Q: The target is a LysR family transcriptional regulator from Leuconostoc mesenteroides.

Target sequence: MEIKQLEYFVTAHNCGSLSKAAAKLFTTQPNVSRVIKLFEQELGSPLFERTSKGLKLTAYGKSIYSYAKKF

Starting nanobody, numbered sequentially along the chain: QVQLVESGGGLVQAGGSLRLSCAASGRDISLYPMGWFRQAPGKEREFVAAIQPRGGPTYYADSVKGRFTISRDNAKNTVYLQMNSLKPEDTAVYYCAAFAFVLDENNSLGIKVYWGQGTQVTVSS

Co-folded model of the target and the binder:
């Protein structure tokens, strides 16, 4: 069970990078990337996009993150 | 545990307008984030719009911002998508979605997504 998908998503945004999120989650960057990709597949659309400034939420990612913070 | 039924789709000329409805049953959706997604033939499903509980903040994909408006009528347990200035590239099956955030035994937060059956929107040039 991938019950940590939302945690990985939130941590990746809060850290601003997959590498920093991996360090905080005590795992590898490839594992964080895989878990987030699975989460996006389950939610039906990408939550992040790559930009010249790094990891950025899509509009959908912003809506999920905003609601997740209330918990 | 929630059922979603979309309606209001149809054929419309470019530049026209349509209003989609998503009627919910089984649960009071005013407490949940709601969204609209679309899928054109041969393409992946894409995010269109979302609205937070109780008519809170709204979010839109860049491709529809300024043309589409998501809203809800909590008394009718219904979510709407007002689509203006329609373009042929808006042709798709439109799906309503409800997001149920759940806690497991360890208080880890998860998400379950409920999907509607979809309604066809066709925009002719």
């Amino acid at each position: 069970m991938e019950i940590k998908q939302l945690e990985y998503f939130v941590t990746a945004h809060n850290c601003g990078s997959l590498s920093k999120a991996a360090a905080k989650l005590f795992t590898t960057q490839p594992n964080v990337s895989r878990v987030i990709k699975l989460f996006e597949q389950e939610l039906g659309s990408p939550l992040f996009e790559r930009t010249s400034k790094g990891l950025k939420l899509t509009a959908y990612g912003k809506s999920i993150y905003s609601y997740a913070k209330k918990f | 545990q929630v059922q979603l039924v979309e309606s209001g789709g149809g054929l419309v000329q470019a530049g026209g307008s349509l209003r989609l409805s998503c009627a919910a049953s089984g649960r009071d959706i005013s407490l949940y984030p709601m969204g609209w997604f679309r899928q054109a033939p041969g393409k992946e499903r894409e995010f269109v719009a979302a609205i937070q509980p109780r008519g809170g903040p709204t979010y839109y994909a860049d491709s529809v911002k300024g043309r589409f408006t998501i809203s809800r009528d909590n008394a009718k347990n219904t979510v709407y998508l007002q689509m203006n200035s329609l373009k042929p590239e808006d042709t798709a099956v439109y799906y309503c979605a409800a997001f149920a955030f759940v806690l497991d035994e360890n208080n880890s937060l998860g998400i379950k997504v409920y999907w509607g059956q979809g309604t066809q929107v066709t925009v002719s040039s």

A: Every structure and outcome here is computed, and none is measured.

Q: What does Y59H do in the nanobody's CDR2?

A: It ranks far worse, so the starting design remains the current lead. Tyr59 rests against the target's Lys62 and Ser63 and hydrogen-bonds to Ser66. Histidine is shorter and may be unable to do both jobs, but the variant has no reliable predicted pose to check this against.

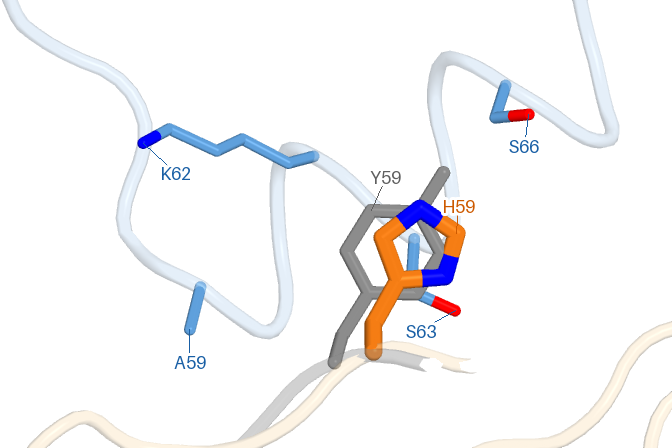
Close-up of Y59H near the target's Lys62, Ser63 and Ser66, with the old side chain gray, the new one orange and target residues blue. Only one of the repeated predictions is pictured each time, with dashes for its possible hydrogen bonds; the text goes by what most predictions agree on, which may be fewer bonds.

Q: What about F99I, in CDR3?

A: This ranks better and becomes the current lead. Isoleucine keeps phenylalanine's contacts with the target's Tyr60 and Ile64. The nanobody's Phe37 and Trp115 now reach target Ser45 and Gly44, while its Leu109 leaves Leu6 and its Ile111 leaves Ile64. The smaller side chain may let the framework settle closer.

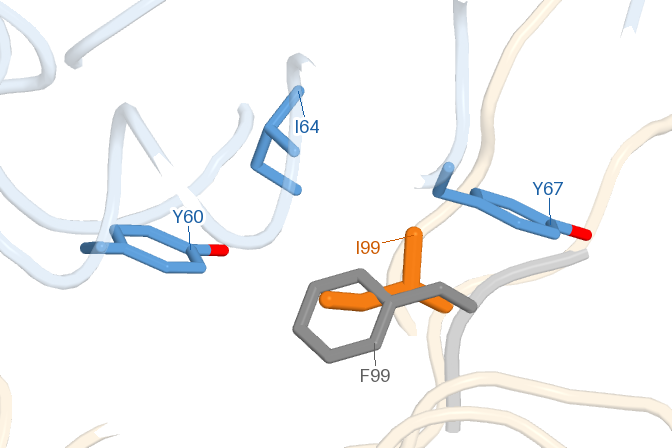
Close-up of F99I with the target's Tyr60, Ile64 and Tyr67.

Q: And G56R in CDR2 together with S108H in CDR3?

A: The ranking barely moves, and neither mutation is kept. Position 56 has no lasting hold on the target as glycine or arginine. His108 loses serine's contact with target Ile3, and the nanobody's Ile99 slips off Tyr60.

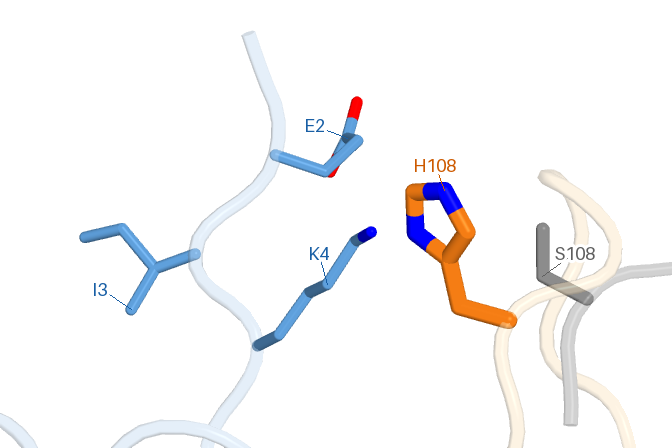
Close-up of S108H with the target's Glu2, Ile3 and Lys4.

Q: How does P33L in CDR1 fare alongside S108H?

A: The pair is predicted to stabilize the complex, and both join the current lead. Pro33 touches only the target's Tyr67, whereas the longer leucine also reaches Ser63. His108 here keeps serine's contact with target Ile3. Fuller packing at 33 is a plausible explanation, but neither mutation appears alone, so the credit cannot be divided.

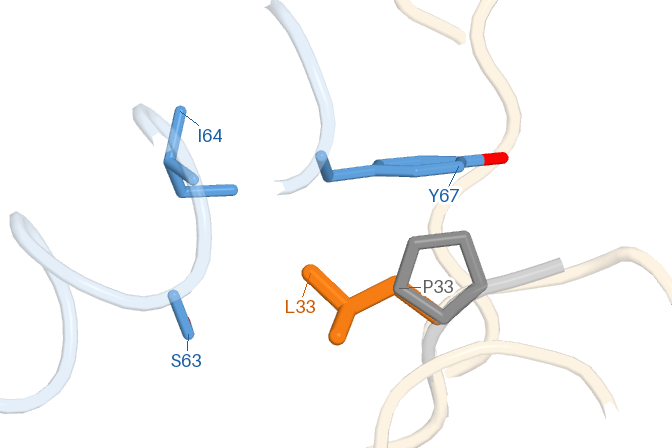
Close-up of P33L with the target's Ser63, Ile64 and Tyr67.

Q: What happens with I99L?

A: It is expected to hurt, so Ile99 stays. Both isomers lie against the target's Tyr60, but leucine loses a backbone hydrogen bond to Tyr67 that Ile99 makes in the current lead. Isoleucine branches closer to the backbone, which may shape the loop more suitably than either leucine or phenylalanine.

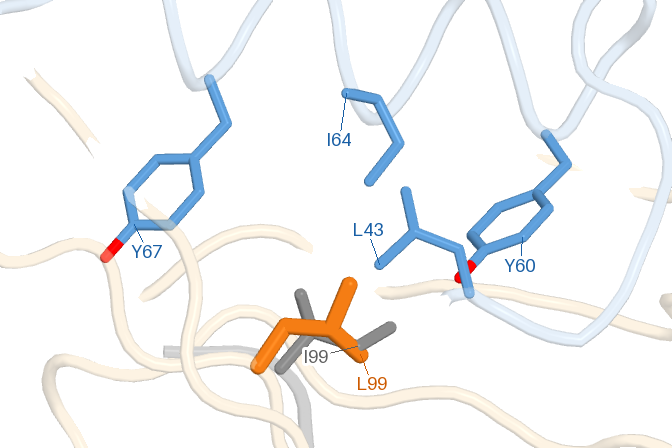
Close-up of I99L with the target's Leu43, Tyr60, Ile64 and Tyr67.

Q: What does P53V do in CDR2?

A: It ranks about level, and proline is retained. Valine keeps proline's contact with the target's Tyr67 and adds Lys70. Either small nonpolar side chain seems adequate here.

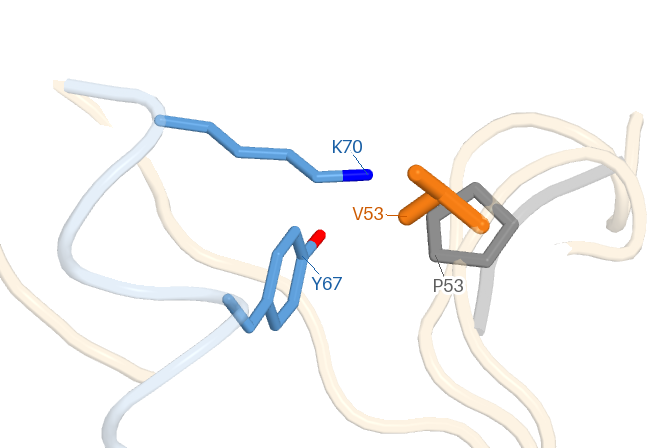
Close-up of P53V with the target's Tyr67 and Lys70.

Q: How about I111M, in CDR3?

A: There is no clear change, and the current lead stands. Ile111 sits against the target's hydrophobic Phe39 and Leu43. Flexible methionine extends to Ile64 and Tyr67 as well, and the nanobody's Ile99 gains packing on Tyr67. The contacts do not explain why this brings no benefit.

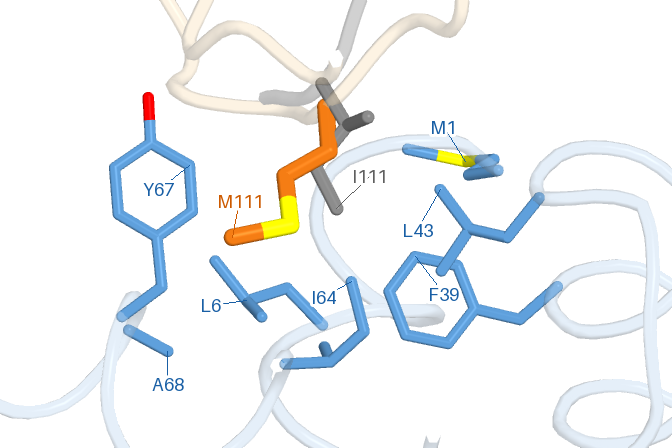
Close-up of I111M with target residues including Phe39, Leu43, Ile64 and Tyr67.

Q: And L33M?

A: The variant ranks much like the current lead, which keeps leucine. Methionine preserves the contacts with the target's Ser63 and Tyr67 and adds Ile64. The two similarly sized hydrophobic residues appear interchangeable here.

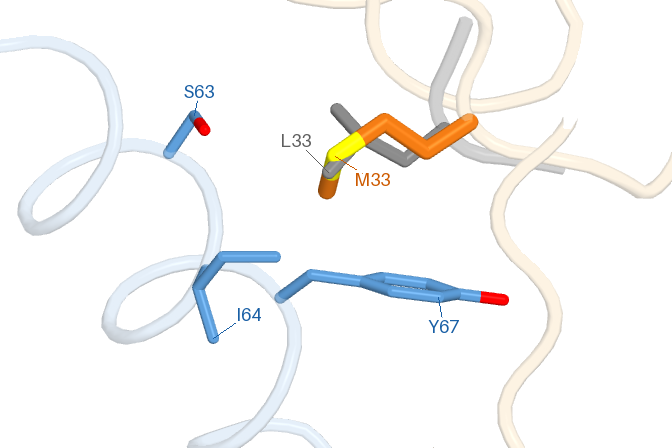
Close-up of L33M with the target's Ser63, Ile64 and Tyr67.

Q: What comes of Q52F, in CDR2?

A: It ranks lower and is dropped. Gln52 hydrogen-bonds to the backbone of the target's Ser63 and leans on Tyr67. Phenylalanine spreads across Ser66, Tyr67 and Lys70, but its ring cannot make that bond. The extra packing apparently does not replace a polar interaction.

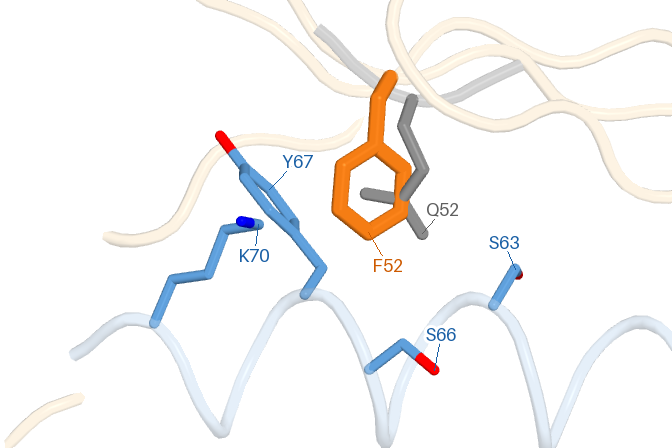
Close-up of Q52F with the target's Ser63, Ser66, Tyr67 and Lys70.

Q: What is the effect of L109P, in CDR3?

A: Proline is expected to help and enters the current lead. Leu109 lies against the target's Leu6 and Phe71, while proline only grazes Leu6. However, the nanobody's Leu33 and Ile111 both gain contact with target Ile64. Proline restricts the backbone, so it may hold CDR3 in a shape that seats other residues better.

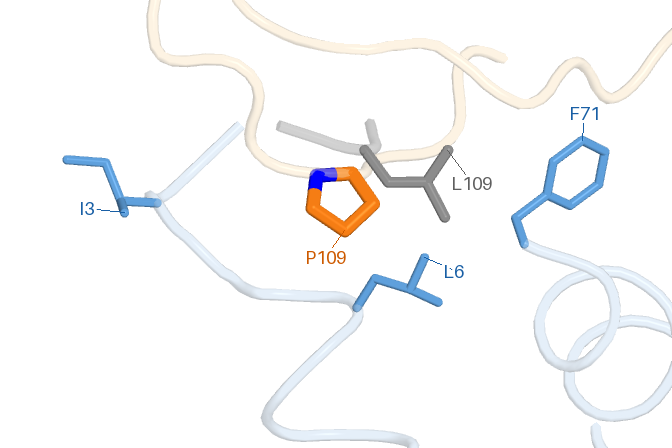
Close-up of L109P with the target's Ile3, Leu6 and Phe71.

Q: What about Q52D?

A: This ranks higher and is carried forward. Aspartate gives up glutamine's contacts with the target's Ser63 and Tyr67 and forms a salt bridge with Lys70. The backbone of the nanobody's Leu31 gains a hydrogen bond to Tyr67, and its Ile111 shifts from Ile64 to Tyr67. Pairing a negative charge with the lysine probably supplies what phenylalanine's packing could not.

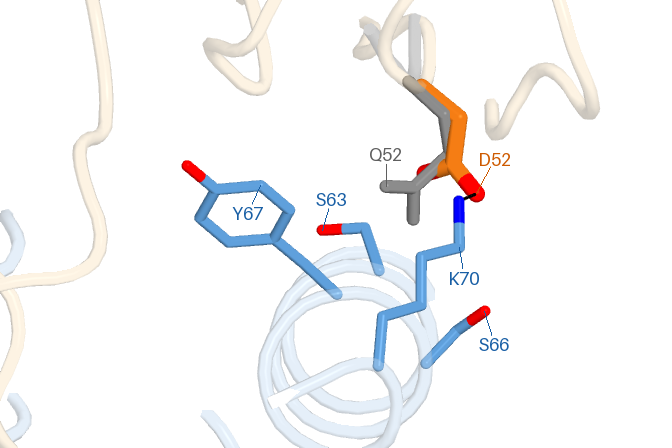
Close-up of Q52D with the target's Ser63, Ser66, Tyr67 and Lys70.

Q: How does I111W fare?

A: Tryptophan is predicted to destabilize the complex, so isoleucine remains. It keeps Ile111's contacts with the target's Phe39, Leu43 and Tyr67, loses Leu6, and adds Met1, Ala68 and Phe71. Meanwhile, the nanobody's Ile99 and Phe101 lose their backbone hydrogen bonds to Tyr67, and Ile99 leaves Tyr60. The bulky ring seems to displace CDR3 where slimmer methionine fits.

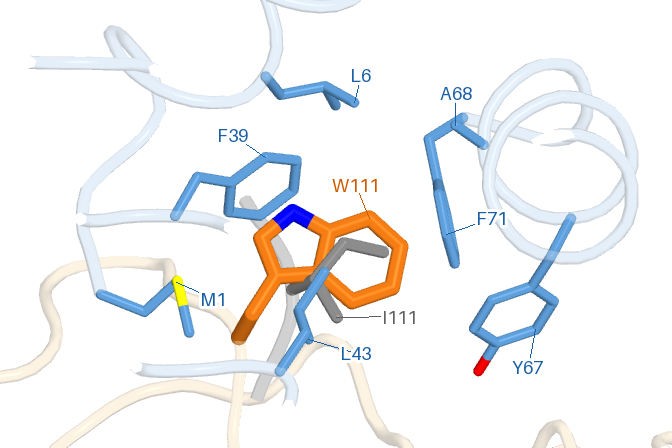
Close-up of I111W with target residues including Leu6, Phe39, Leu43, Tyr67 and Phe71.

Q: And G110A, next door?

A: It ranks worse, and glycine stays. Gly110 just brushes the target's Leu6, while alanine makes no consistent contact. The nanobody's Ile99 trades packing on Tyr60 for Tyr67, and its Ile111 loses Tyr67, although Asp52 gains a hydrogen bond to target Ser66 and Phe101 reaches Ala68. The loop may need a backbone bend that glycine adopts more easily.

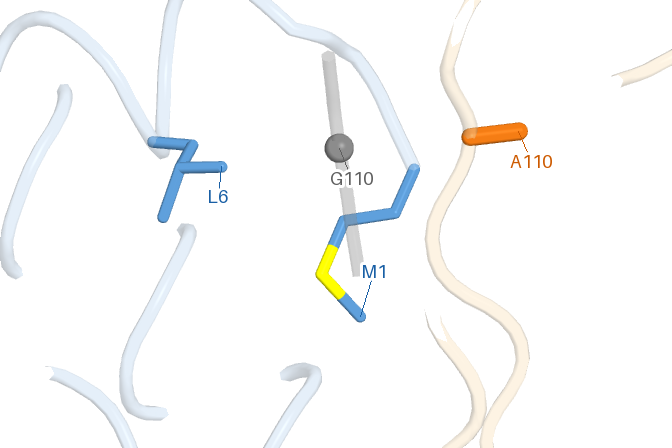
Close-up of G110A with the target's Met1 and Leu6.

Q: What does L31W do in CDR1?

A: The ranking is essentially unchanged, so Leu31 is kept. Both residues hydrogen-bond to the target's Tyr67 through the backbone, which probably explains why the side chain matters little.

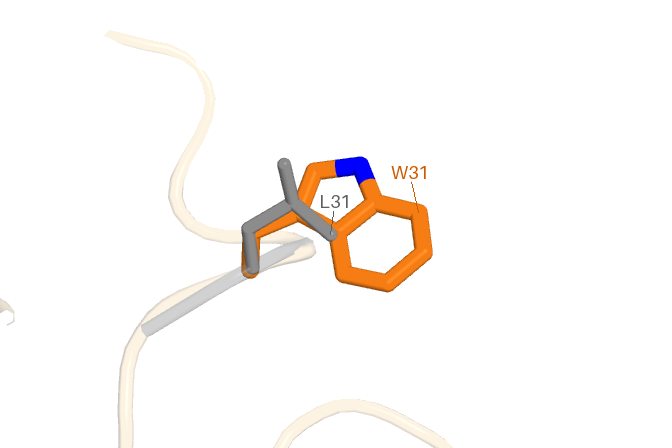
Close-up of L31W, with no target residue near enough to be drawn.

Q: How about Y59S?

A: Serine ranks lower and is not adopted. It hydrogen-bonds to the target's Ser63 but loses tyrosine's packing on Lys62 and Ser63 and its bond to Ser66. The nanobody's Ile111 also moves from Tyr67 to Ile64. Taken with the histidine variant, this suggests that the site needs both tyrosine's long ring and the hydroxyl at its tip.

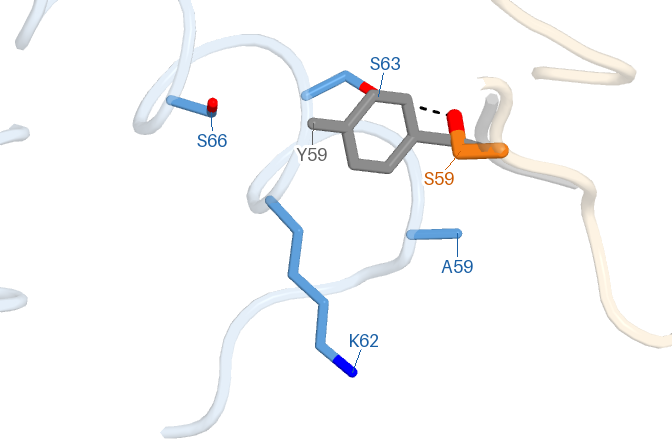
Close-up of Y59S with the target's Lys62, Ser63 and Ser66.

Q: What happens when D52H is combined with G110A?

A: The pair ranks far worse, leaving the current lead in place. His52 hydrogen-bonds to the backbone of target Ser63 and touches Ser66 and Tyr67, but the salt bridge to Lys70 is gone. Ala110 again loses glycine's light contact with Leu6. The nanobody's Leu33 leaves Ser63 and Ile64, and its Phe101 loses the backbone bond to Tyr67, though Phe101 gains Ala68 and Pro109 gains Ile3. G110A alone hurts less, so losing the charge pair probably adds to the damage.

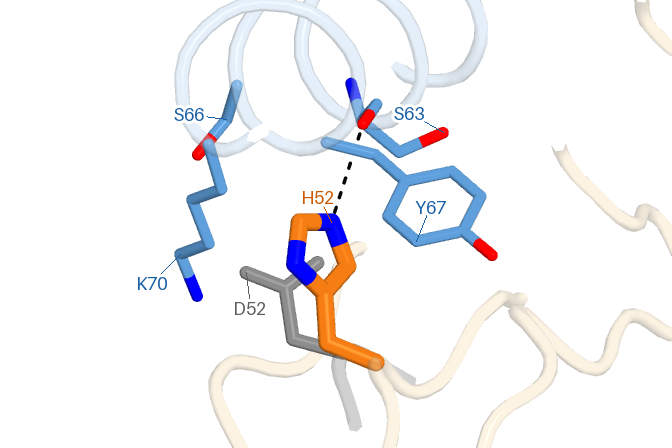
Close-up of D52H with the target's Ser63, Ser66, Tyr67 and Lys70.

Q: Which design is best overall?

A: The one carrying P33L, Q52D, F99I, S108H and L109P. It ranks far better than the start, and its interface is predicted with confidence.

Final sequence: QVQLVESGGGLVQAGGSLRLSCAASGRDISLYLMGWFRQAPGKEREFVAAIDPRGGPTYYADSVKGRFTISRDNAKNTVYLQMNSLKPEDTAVYYCAAIAFVLDENNHPGIKVYWGQGTQVTVSS

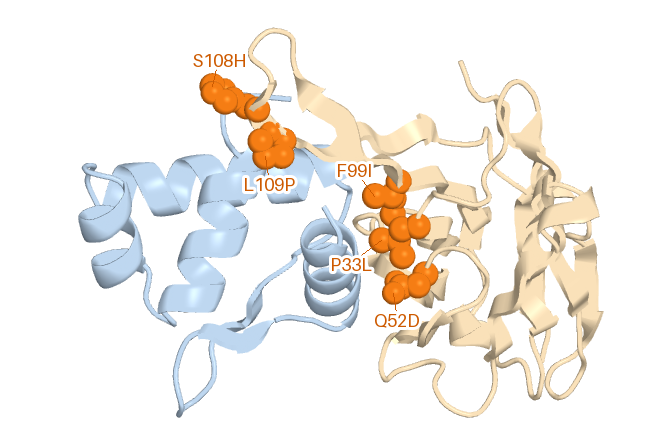
The whole final complex, with the target pale blue, the nanobody pale orange and side chains that differ from the start shown as orange spheres.

Q: What does this target want from a binder?

A: The predictions favor close coverage of the target's helical stretch from Ala59 to Lys70. Its Tyr67 is central, hydrogen-bonding to the nanobody's backbone at 31, 99 and 101 and packing against residues 33, 53, 101 and 111. Along that helix, the preferred nanobody residues are tyrosine at 59 for Lys62, Ser63 and Ser66, aspartate at 52 for Lys70, and isoleucine at 99 for Tyr60. Leucine or methionine suits 33, and proline or valine suits 53.

The target's hydrophobic Phe39 and Leu43 favor a medium-sized side chain, isoleucine or methionine, at nanobody position 111, with Val113 alongside. Pro109 and Gly110 appear to help through loop shape. Framework residues Phe37, Phe47 and Trp115 cover the target's Gly44, Ser45, Ala59 and Tyr60, though no variant probes them.

The predictions argue against shorter side chains at 59, rings at 52, leucine or phenylalanine at 99, alanine at 110 and tryptophan at 111. Extra contacts alone are not expected to strengthen binding, especially when they cost a hydrogen bond or the salt bridge.